Interviewer: The target is a DUF4259 domain-containing protein from Eubacteriales, possibly just one domain of it: MGSWGVKALESDNGLDLIFLLRTEYLPNHKKLTLGGLIGFLKEEGFLGETVSEIDFLYDNTAIALAELYSEWQKTGKLNYDDEDSNVWSAITNFSASATARKDLLRRLRSIKNQVLDEDGEREIVELWKESNHWESWDKHLDSLIELLQQE

The starting binder is an 82-residue minibinder: MEEVLDFLEEMRRVVLTYDDPDGRQRALLKLYRRYSPEADKATKRILRDVLSEVAGARHPRSKEELLAKIEELLEEYRRAAQ

Predicted complex (target, then binder):
């Protein structure tokens, strides 16, 4: 699984997302929108085009986006710069339209409700259920869903 | 299993080709995105694990360390393919 905490950002896939944004997106976008991030990540193959495209990477990315938005809402900052960059600290705004929040919310609810792929599996759910951290992960997912349901 | 070996060999080529760590990492991520849509779920899991084990950003590796890890995984998966 390649993770060291229950957050999607506390994983190898989470660090890949942070790296991709640092190198390919953030230099040109100091004001973030959730819709812009969703669109970019679809183009980069980190998200499926629709909620019906089920894949571990897509699910981890959806959760990680919600984590980034939640962190901004709580602190007004995102601190993922390394010693060689300041692109994350240069972000001045992170907003989300109702449409973008609904898109992300649908993706998270698909995971929470354990909607299965064509082979009857939801890999991210299976992996966390096999771990000693299922309840903590499940509660974390609930907190992100609750945030996105708010105006 | 043949697809996993091809992926590892392409990873080795990327590491040998790119001296810039950021450019190298981008190329490795693009390589995963090229292989993963064509792979079944079991193979996708293996490709993801291999990428993470070689190029996981939590513990950055030198070029020499990357090559050594790739060679280790090639040996492992060649034995599994027998």
């Amino acid at each position: 699984m390649g993770s060291w905490g229950v957050k999607a950002l506390e994983s190898d896939n989470g660090l890949d997302l942070i790296f991709l944004l640092r190198t390919e997106y953030l230099p040109n976008h100091k004001k973030l929108t959730l819709g812009g991030l969703i669109g970019f990540l679809k183009e980069e193959g980190f998200l499926g085009e629709t909620v019906s495209e089920i894949d571990f990477l897509y699910d981890n990315t959806a959760i990680a986006l919600a984590e980034l938005y939640s962190e901004w809402q709580k602190t007004g900052k995102l601190n993922y710069d390394d010693e060689d960059s300041n692109v994350w600290s240069a972000i001045t705004n992170f907003s989300a339209s109702a449409t973008a929040r609904k898109d992300l919310l649908r993706r998270l609810r698909s995971i929470k409700n354990q909607v299965l792929d064509e082979d009857g599996e939801r890999e991210i759910v299976e992996l966390w259920k096999e771990s000693n951290h299922w309840e903590s992960w499940d509660k974390h997912l609930d907190s992100l869903i609750e945030l996105l349901q708010q105006e | 299993m043949e697809e996993v070996l091809d992926f590892l060999e392409e990873m080795r080529r990327v590491v040998l080709t790119y001296d810039d760590p950021d450019g190298r990492q981008r190329a490795l991520l693009k390589l995963y995105r090229r292989y993963s849509p064509e792979a079944d779920k079991a193979t996708k899991r293996i490709l993801r694990d291999v990428l993470s084990e070689v190029a996981g950003a939590r513990h950055p590796r030198s070029k020499e360390e990357l090559l050594a890890k790739i060679e280790e995984l090639l040996e492992e998966y060649r034995r599994a393919a027998q």

Where do they meet?

Designer: The binder's second helix lies across the target's Phe19, with salt bridges to target Arg22, Glu24 and Glu44. Its third helix presents lysines and arginines to the target's acidic Asp55, Asp117, Asp119, Glu121, Glu123 and Glu126. The following loop reaches target Leu15 and Trp4. All structures and binding effects here are computed, not measured.

Interviewer: Say we put Lys30Arg + Tyr32Phe + Ser52Asn into the binder. Gain, loss, or no real change?

Designer: No real change is predicted. Binder positions 30 and 32, on the second helix, have little contact either way. On the third, Asn52 still rests against target Asp12 but lacks the serine's hydrogen bond, which suggests that bond is dispensable. The starting sequence remains the working design.

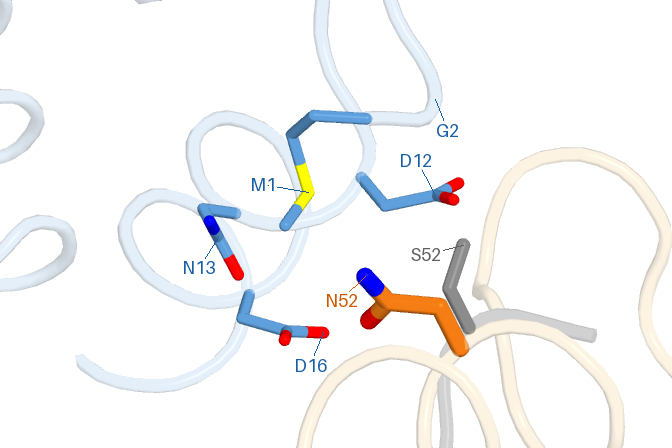
Ser52Asn near target Asp12, Asn13 and Asp16, with the old side chain gray, the new one orange and target residues blue. The close-ups each come from a single predicted structure, whose polar contacts are dashed; only those that persist from model to model count as bonds in the text.

Interviewer: Does Ser52Asn + Ala57Trp give better affinity than the working design has?

Designer: Yes, better predicted affinity, and both substitutions carry forward. The loop's Ala57 touches only target Leu15. Tryptophan spreads over target Asp12, Leu15 and Phe19, hydrogen-bonds to Asp16 and adds a backbone hydrogen bond with Asp12. Its broad ring and polar NH suit this mixed oily and acidic surface. It is the likelier contributor, though the pair comes together.

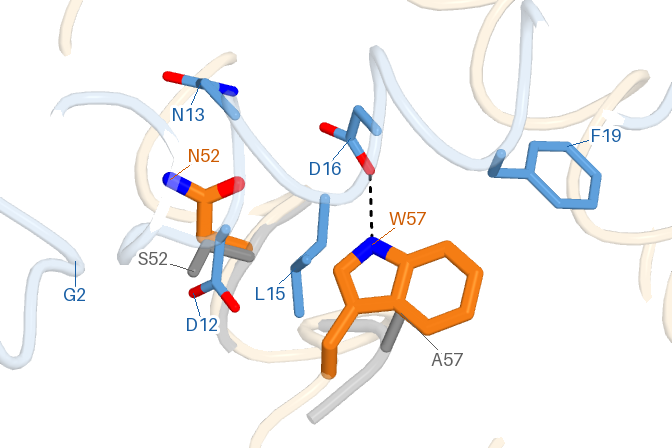
Ala57Trp and Ser52Asn with target Asp12, Leu15, Asp16 and Phe19.

Interviewer: If Leu29Ile + Arg58Gln were built, would it beat the working design?

Designer: Probably not; it is predicted to fall far short, with no reliable placement on the target. Binder Leu29 lies against target Asp16 and Phe19, and the loop's Arg58 against target Trp4. Branched isoleucine may fit the helix poorly, or glutamine may miss the attraction between a positive charge and an aromatic ring.

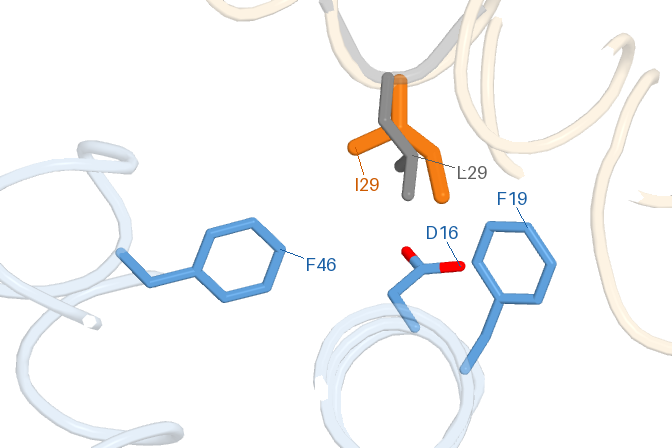
Leu29Ile, overlaid on the earlier design's pose, with target Asp16, Phe19 and Phe46.

Interviewer: Does Lys44Asn + Arg48Asn + Arg58Val do anything to binding?

Designer: Yes, it greatly weakens predicted binding, again leaving no trustworthy arrangement. In the working design, Lys44 pairs with target Asp55, Arg48 with target Glu123 while touching Phe56, and Arg58 meets target Trp4. Replacing these long, positive side chains with short, neutral ones plausibly costs both reach and attraction to an acidic target.

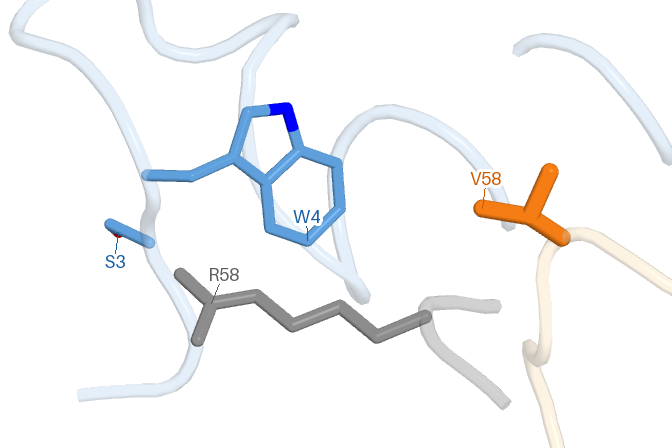
Arg58Val, overlaid on the earlier design's pose, beside target Ser3 and Trp4.

Interviewer: Suppose we make Asp22Trp + Arg26Ala. Gain, loss, or no real change?

Designer: A large predicted loss. Both second-helix positions still touch target Phe19, but the salt bridges from binder Asp22 to target Arg22 and binder Arg26 to target Glu24 disappear. Binder Trp57 also loses its backbone bond with target Asp12. The new ring's contact with target Arg22 apparently cannot compensate.

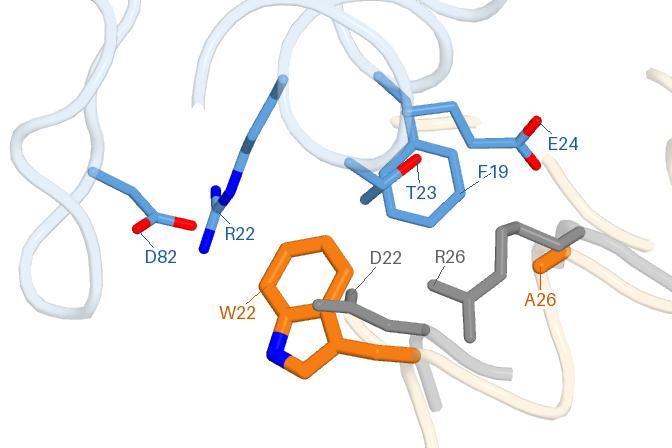
Asp22Trp and Arg26Ala with target Phe19, Arg22, Thr23 and Glu24.

Interviewer: Does Tyr32Met improve on the working design's affinity?

Designer: Yes, predicted affinity improves, and Met32 is kept. The tyrosine only grazes target Leu57, and methionine makes no lasting contact, so the contacts don't explain the gain. A flexible side chain might let the binder's helices settle better, but that is a guess.

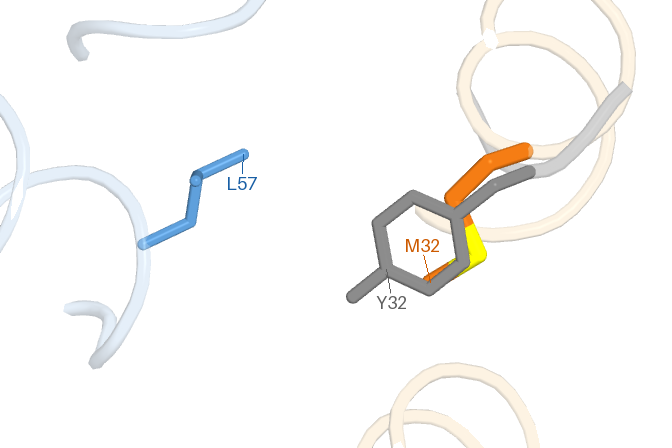
Tyr32Met near target Leu57.

Interviewer: Would Arg33Ile + Arg58Lys outdo the working design?

Designer: Probably not; they are predicted to be even, so neither is adopted. Binder Arg33 forms a salt bridge with target Glu44 and hydrogen-bonds to the backbone of Glu43 and Glu44. Isoleucine instead nestles against target Gly45 and Phe46, perhaps a fair exchange of polar for hydrophobic contact. Binder Lys58 keeps both the positive charge and the contact with target Trp4.

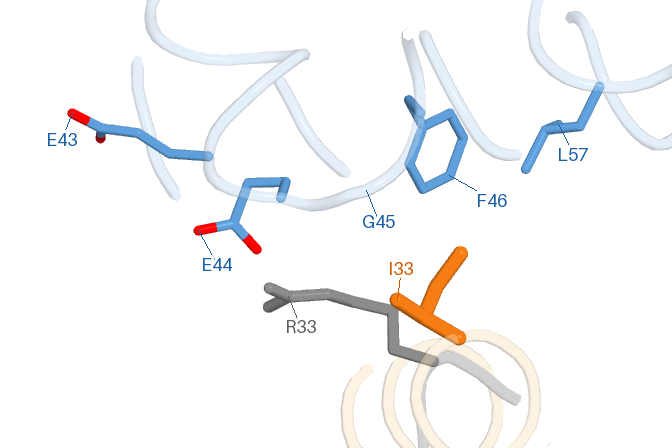
Arg33Ile with target Glu43, Glu44, Gly45 and Phe46.

Interviewer: Does Asp22Glu + Gln25Leu + Arg48Met affect binding at all?

Designer: Yes, predicted binding is much weaker. Binder Glu22 retains the bridge to target Arg22, and binder Leu25 still meets target Phe19. Met48, however, gives up target Glu123 and Phe56 for Leu57, and neighboring contacts rearrange. The lost charge is a reasonable suspect, although the longer acid or the leucine could also disturb the fit.

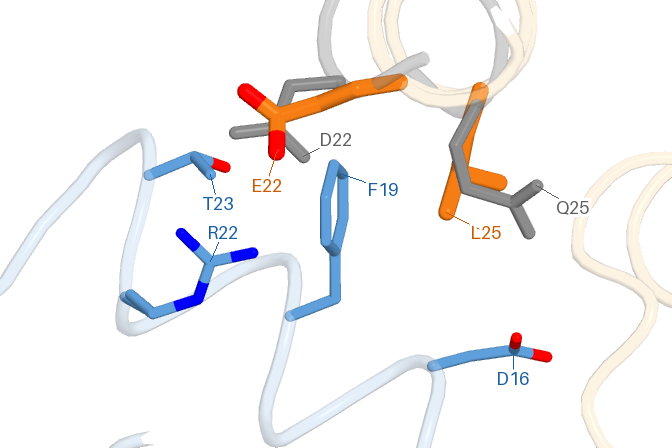
Asp22Glu and Gln25Leu with target Asp16, Phe19, Arg22 and Thr23.

Interviewer: Say we introduce Ala68Val. Gain, loss, or no real change?

Designer: No real change in the prediction. Position 68 is on the binder's fourth helix, and neither residue engages the target. Alanine stays.

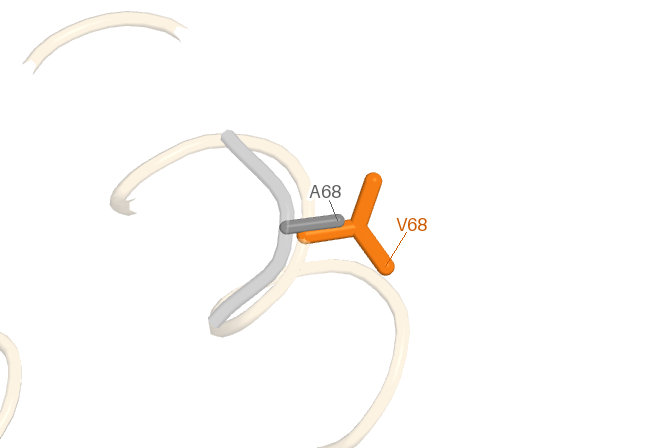
Ala68Val, with no target residue close enough to be drawn.

Interviewer: Does Asp22Leu give better affinity than the working design?

Designer: No, far poorer predicted affinity. Leucine still touches target Phe19 but cannot form a salt bridge with target Arg22, and binder Arg26 loses some contact with target Glu24. This single substitution shows that position 22 matters. Since the glutamate variant also fares badly, aspartate's short reach may count along with its charge.

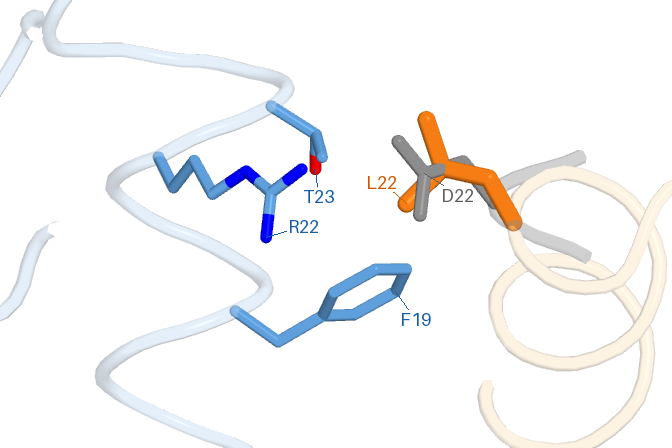
Asp22Leu with target Phe19, Arg22 and Thr23.

Interviewer: If Arg26Leu + Arg45Tyr were built, would it come out ahead?

Designer: Probably not; it is expected to fall short. Binder Leu26 still touches target Phe19 and Glu24, and binder Tyr45 touches target Glu123, but the arginines' salt bridges to Glu24, Glu121 and Glu123 are gone. Mere contact seems a poor replacement for complementary charge.

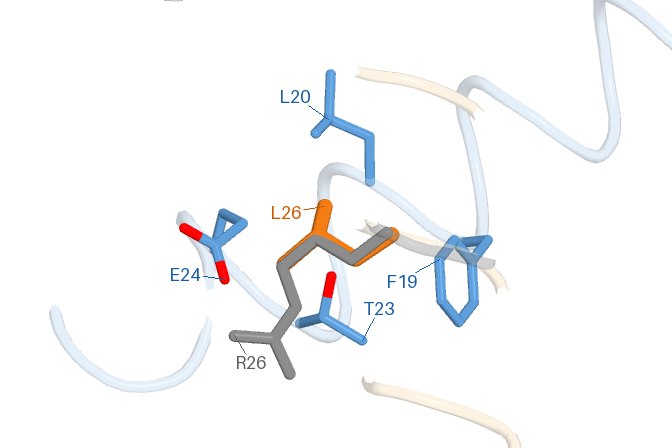
Arg26Leu with target Phe19, Leu20, Thr23 and Glu24.

Interviewer: Does Arg33Leu + Gly56Leu + Trp57Tyr do anything to binding?

Designer: Yes, it sharply weakens predicted binding. Binder Tyr57 keeps target Leu15 and Phe19 but loses the hydrogen bonds with Asp12 and Asp16. Binder Leu33 trades its polar contacts for target Phe46. Leu56 holds no contact, and replacing a flexible glycine may strain the binder's loop. The blame can't be apportioned.

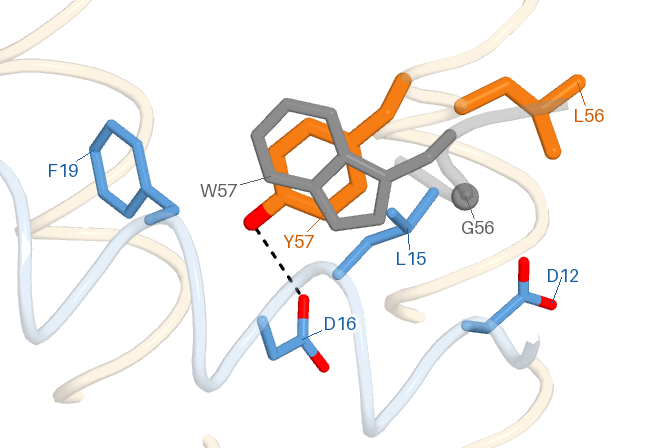
Trp57Tyr and Gly56Leu with target Asp12, Leu15, Asp16 and Phe19.

Interviewer: Suppose we make Trp57Ser. Gain, loss, or no real change?

Designer: A large predicted loss. Serine still touches target Leu15 and hydrogen-bonds to Asp16, but loses Phe19 and Asp12. With nothing else substituted, this suggests that the Asp16 bond is insufficient without the ring's broad coverage.

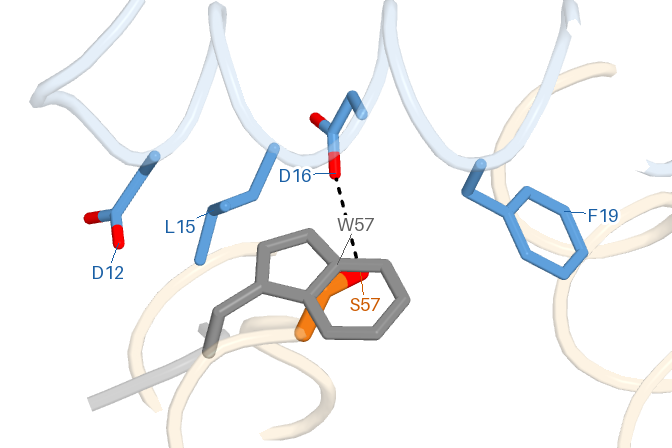
Trp57Ser with target Asp12, Leu15, Asp16 and Phe19.

Interviewer: Does Ser36Gln + Leu51Lys + Arg58Lys improve affinity?

Designer: No, predicted affinity is about equal, and the working design stands. On the third helix, Lys51 forms a salt bridge with target Asp16 where leucine has no regular contact. Binder position 36 stays out of the interface, and Lys58 still meets target Trp4. A new salt bridge need not bring a net gain, perhaps because charged groups must shed water to pair.

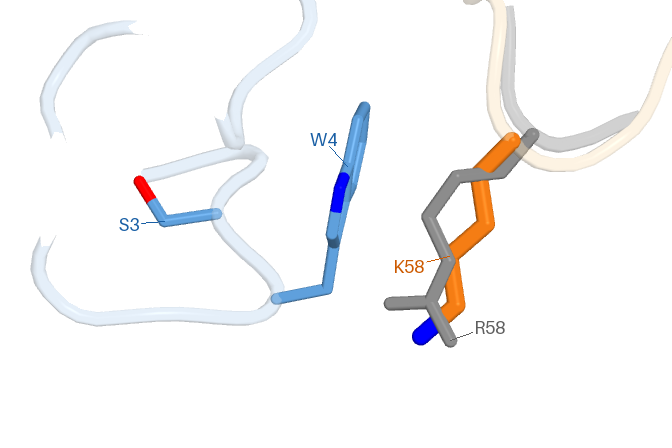
Arg58Lys beside target Ser3 and Trp4.

Interviewer: Would Arg33Ile + Leu51Lys + Ala80Leu beat the working design?

Designer: Most likely, yes; predicted binding improves, and all three carry forward. Binder Ile33 leaves target Glu44 for Gly45 and Phe46, binder Leu29 now reaches Phe46 too, and Lys51 pairs with target Asp16. Leu80, on the fourth helix, is away from the interface. Ile33 and Lys51 each appear in a neutral variant containing Arg58Lys, so their benefits may add up, Lys58 may have masked them, or Leu80 may help indirectly.

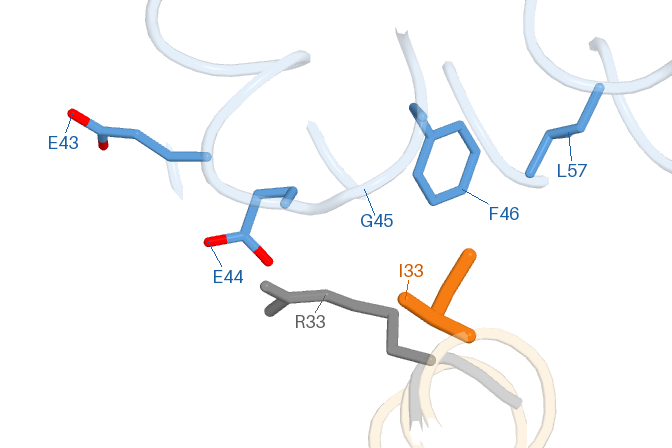
Arg33Ile with target Glu43, Glu44, Gly45 and Phe46.

Interviewer: Does Lys30Ser + Arg45Asn + Trp57Ile affect binding?

Designer: Yes, it weakens predicted binding. Binder Lys30 only brushes target Glu24, so serine probably costs little. Binder Asn45 offers a hydrogen bond to target Glu123 in place of salt bridges to Glu121 and Glu123. Binder Ile57 covers target Leu15 and Phe19 but bonds to neither Asp12 nor Asp16, and binder Lys44 loses target Asp55. The missing polar interactions probably account for the decline.

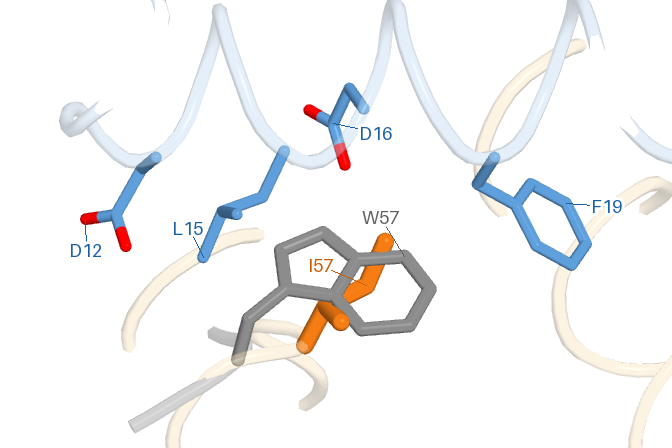
Trp57Ile with target Asp12, Leu15, Asp16 and Phe19.

Interviewer: Say we engineer in Asp22Lys + Leu29Asp + Arg45Asn. Gain, loss, or no real change?

Designer: A large predicted loss, with no dependable bound structure. Judging from the working design, binder Lys22 would face the like-charged target Arg22, binder Asp29 would put an acid beside target Asp16 and the hydrophobic Phe46, and Asn45 would forfeit the arginine's salt bridges. Any of these could hurt.

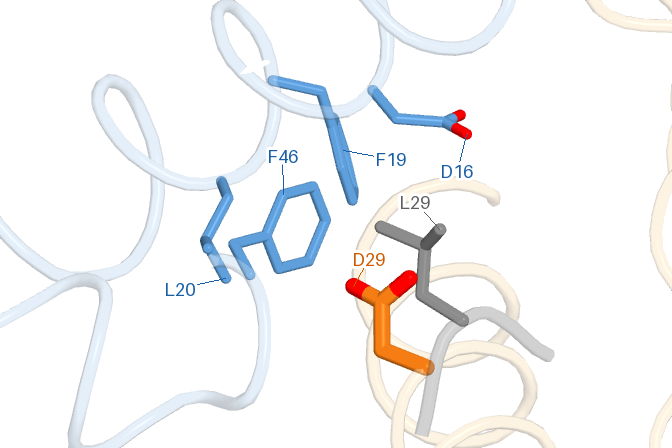
Leu29Asp, overlaid on the earlier design's pose, with target Asp16, Phe19, Leu20 and Phe46.

Interviewer: Which design comes out best overall?

Designer: The one carrying Tyr32Met + Arg33Ile + Leu51Lys + Ser52Asn + Ala57Trp + Ala80Leu. It is predicted to bind far better than the start, through a confidently modelled interface: MEEVLDFLEEMRRVVLTYDDPDGRQRALLKLMIRYSPEADKATKRILRDVKNEVAGWRHPRSKEELLAKIEELLEEYRRLAQ

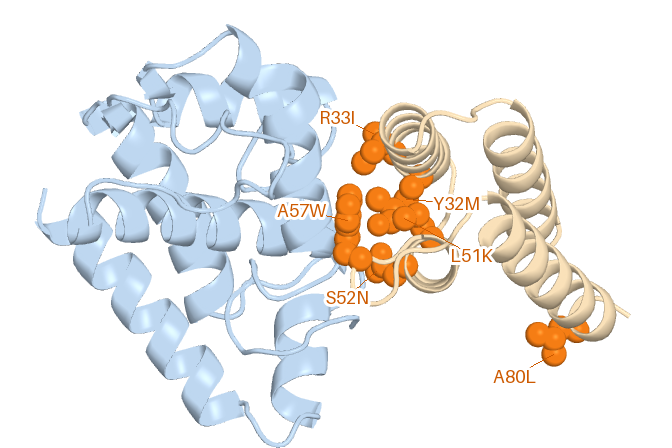
The final complex, with the target pale blue, the binder pale orange and side chains that differ from the start as orange spheres.

Interviewer: So what does this target want from a binder?

Designer: The predictions favor hydrophobic coverage framed by matching charges. The clearest preferences are binder Trp57, spanning target Leu15 and Phe19 while bonding with Asp12 and Asp16, and binder Asp22, facing target Arg22.

Evidence from combined substitutions favors keeping binder Arg26 opposite target Glu24, and the third helix's Lys44, Arg45 and Arg48 opposite target Asp55, Glu121 and Glu123. Binder Lys41 also meets that acidic patch but is never varied. Binder Leu29 and Ile33 suit target Phe46, Lys51 suits target Asp16, and either arginine or lysine at binder position 58 appears acceptable beside target Trp4. Met32 helps for reasons the contacts don't reveal.

The predictions argue against shrinking the binder's Trp57, replacing its Asp22, neutralizing its positive face, or placing an acid at its position 29.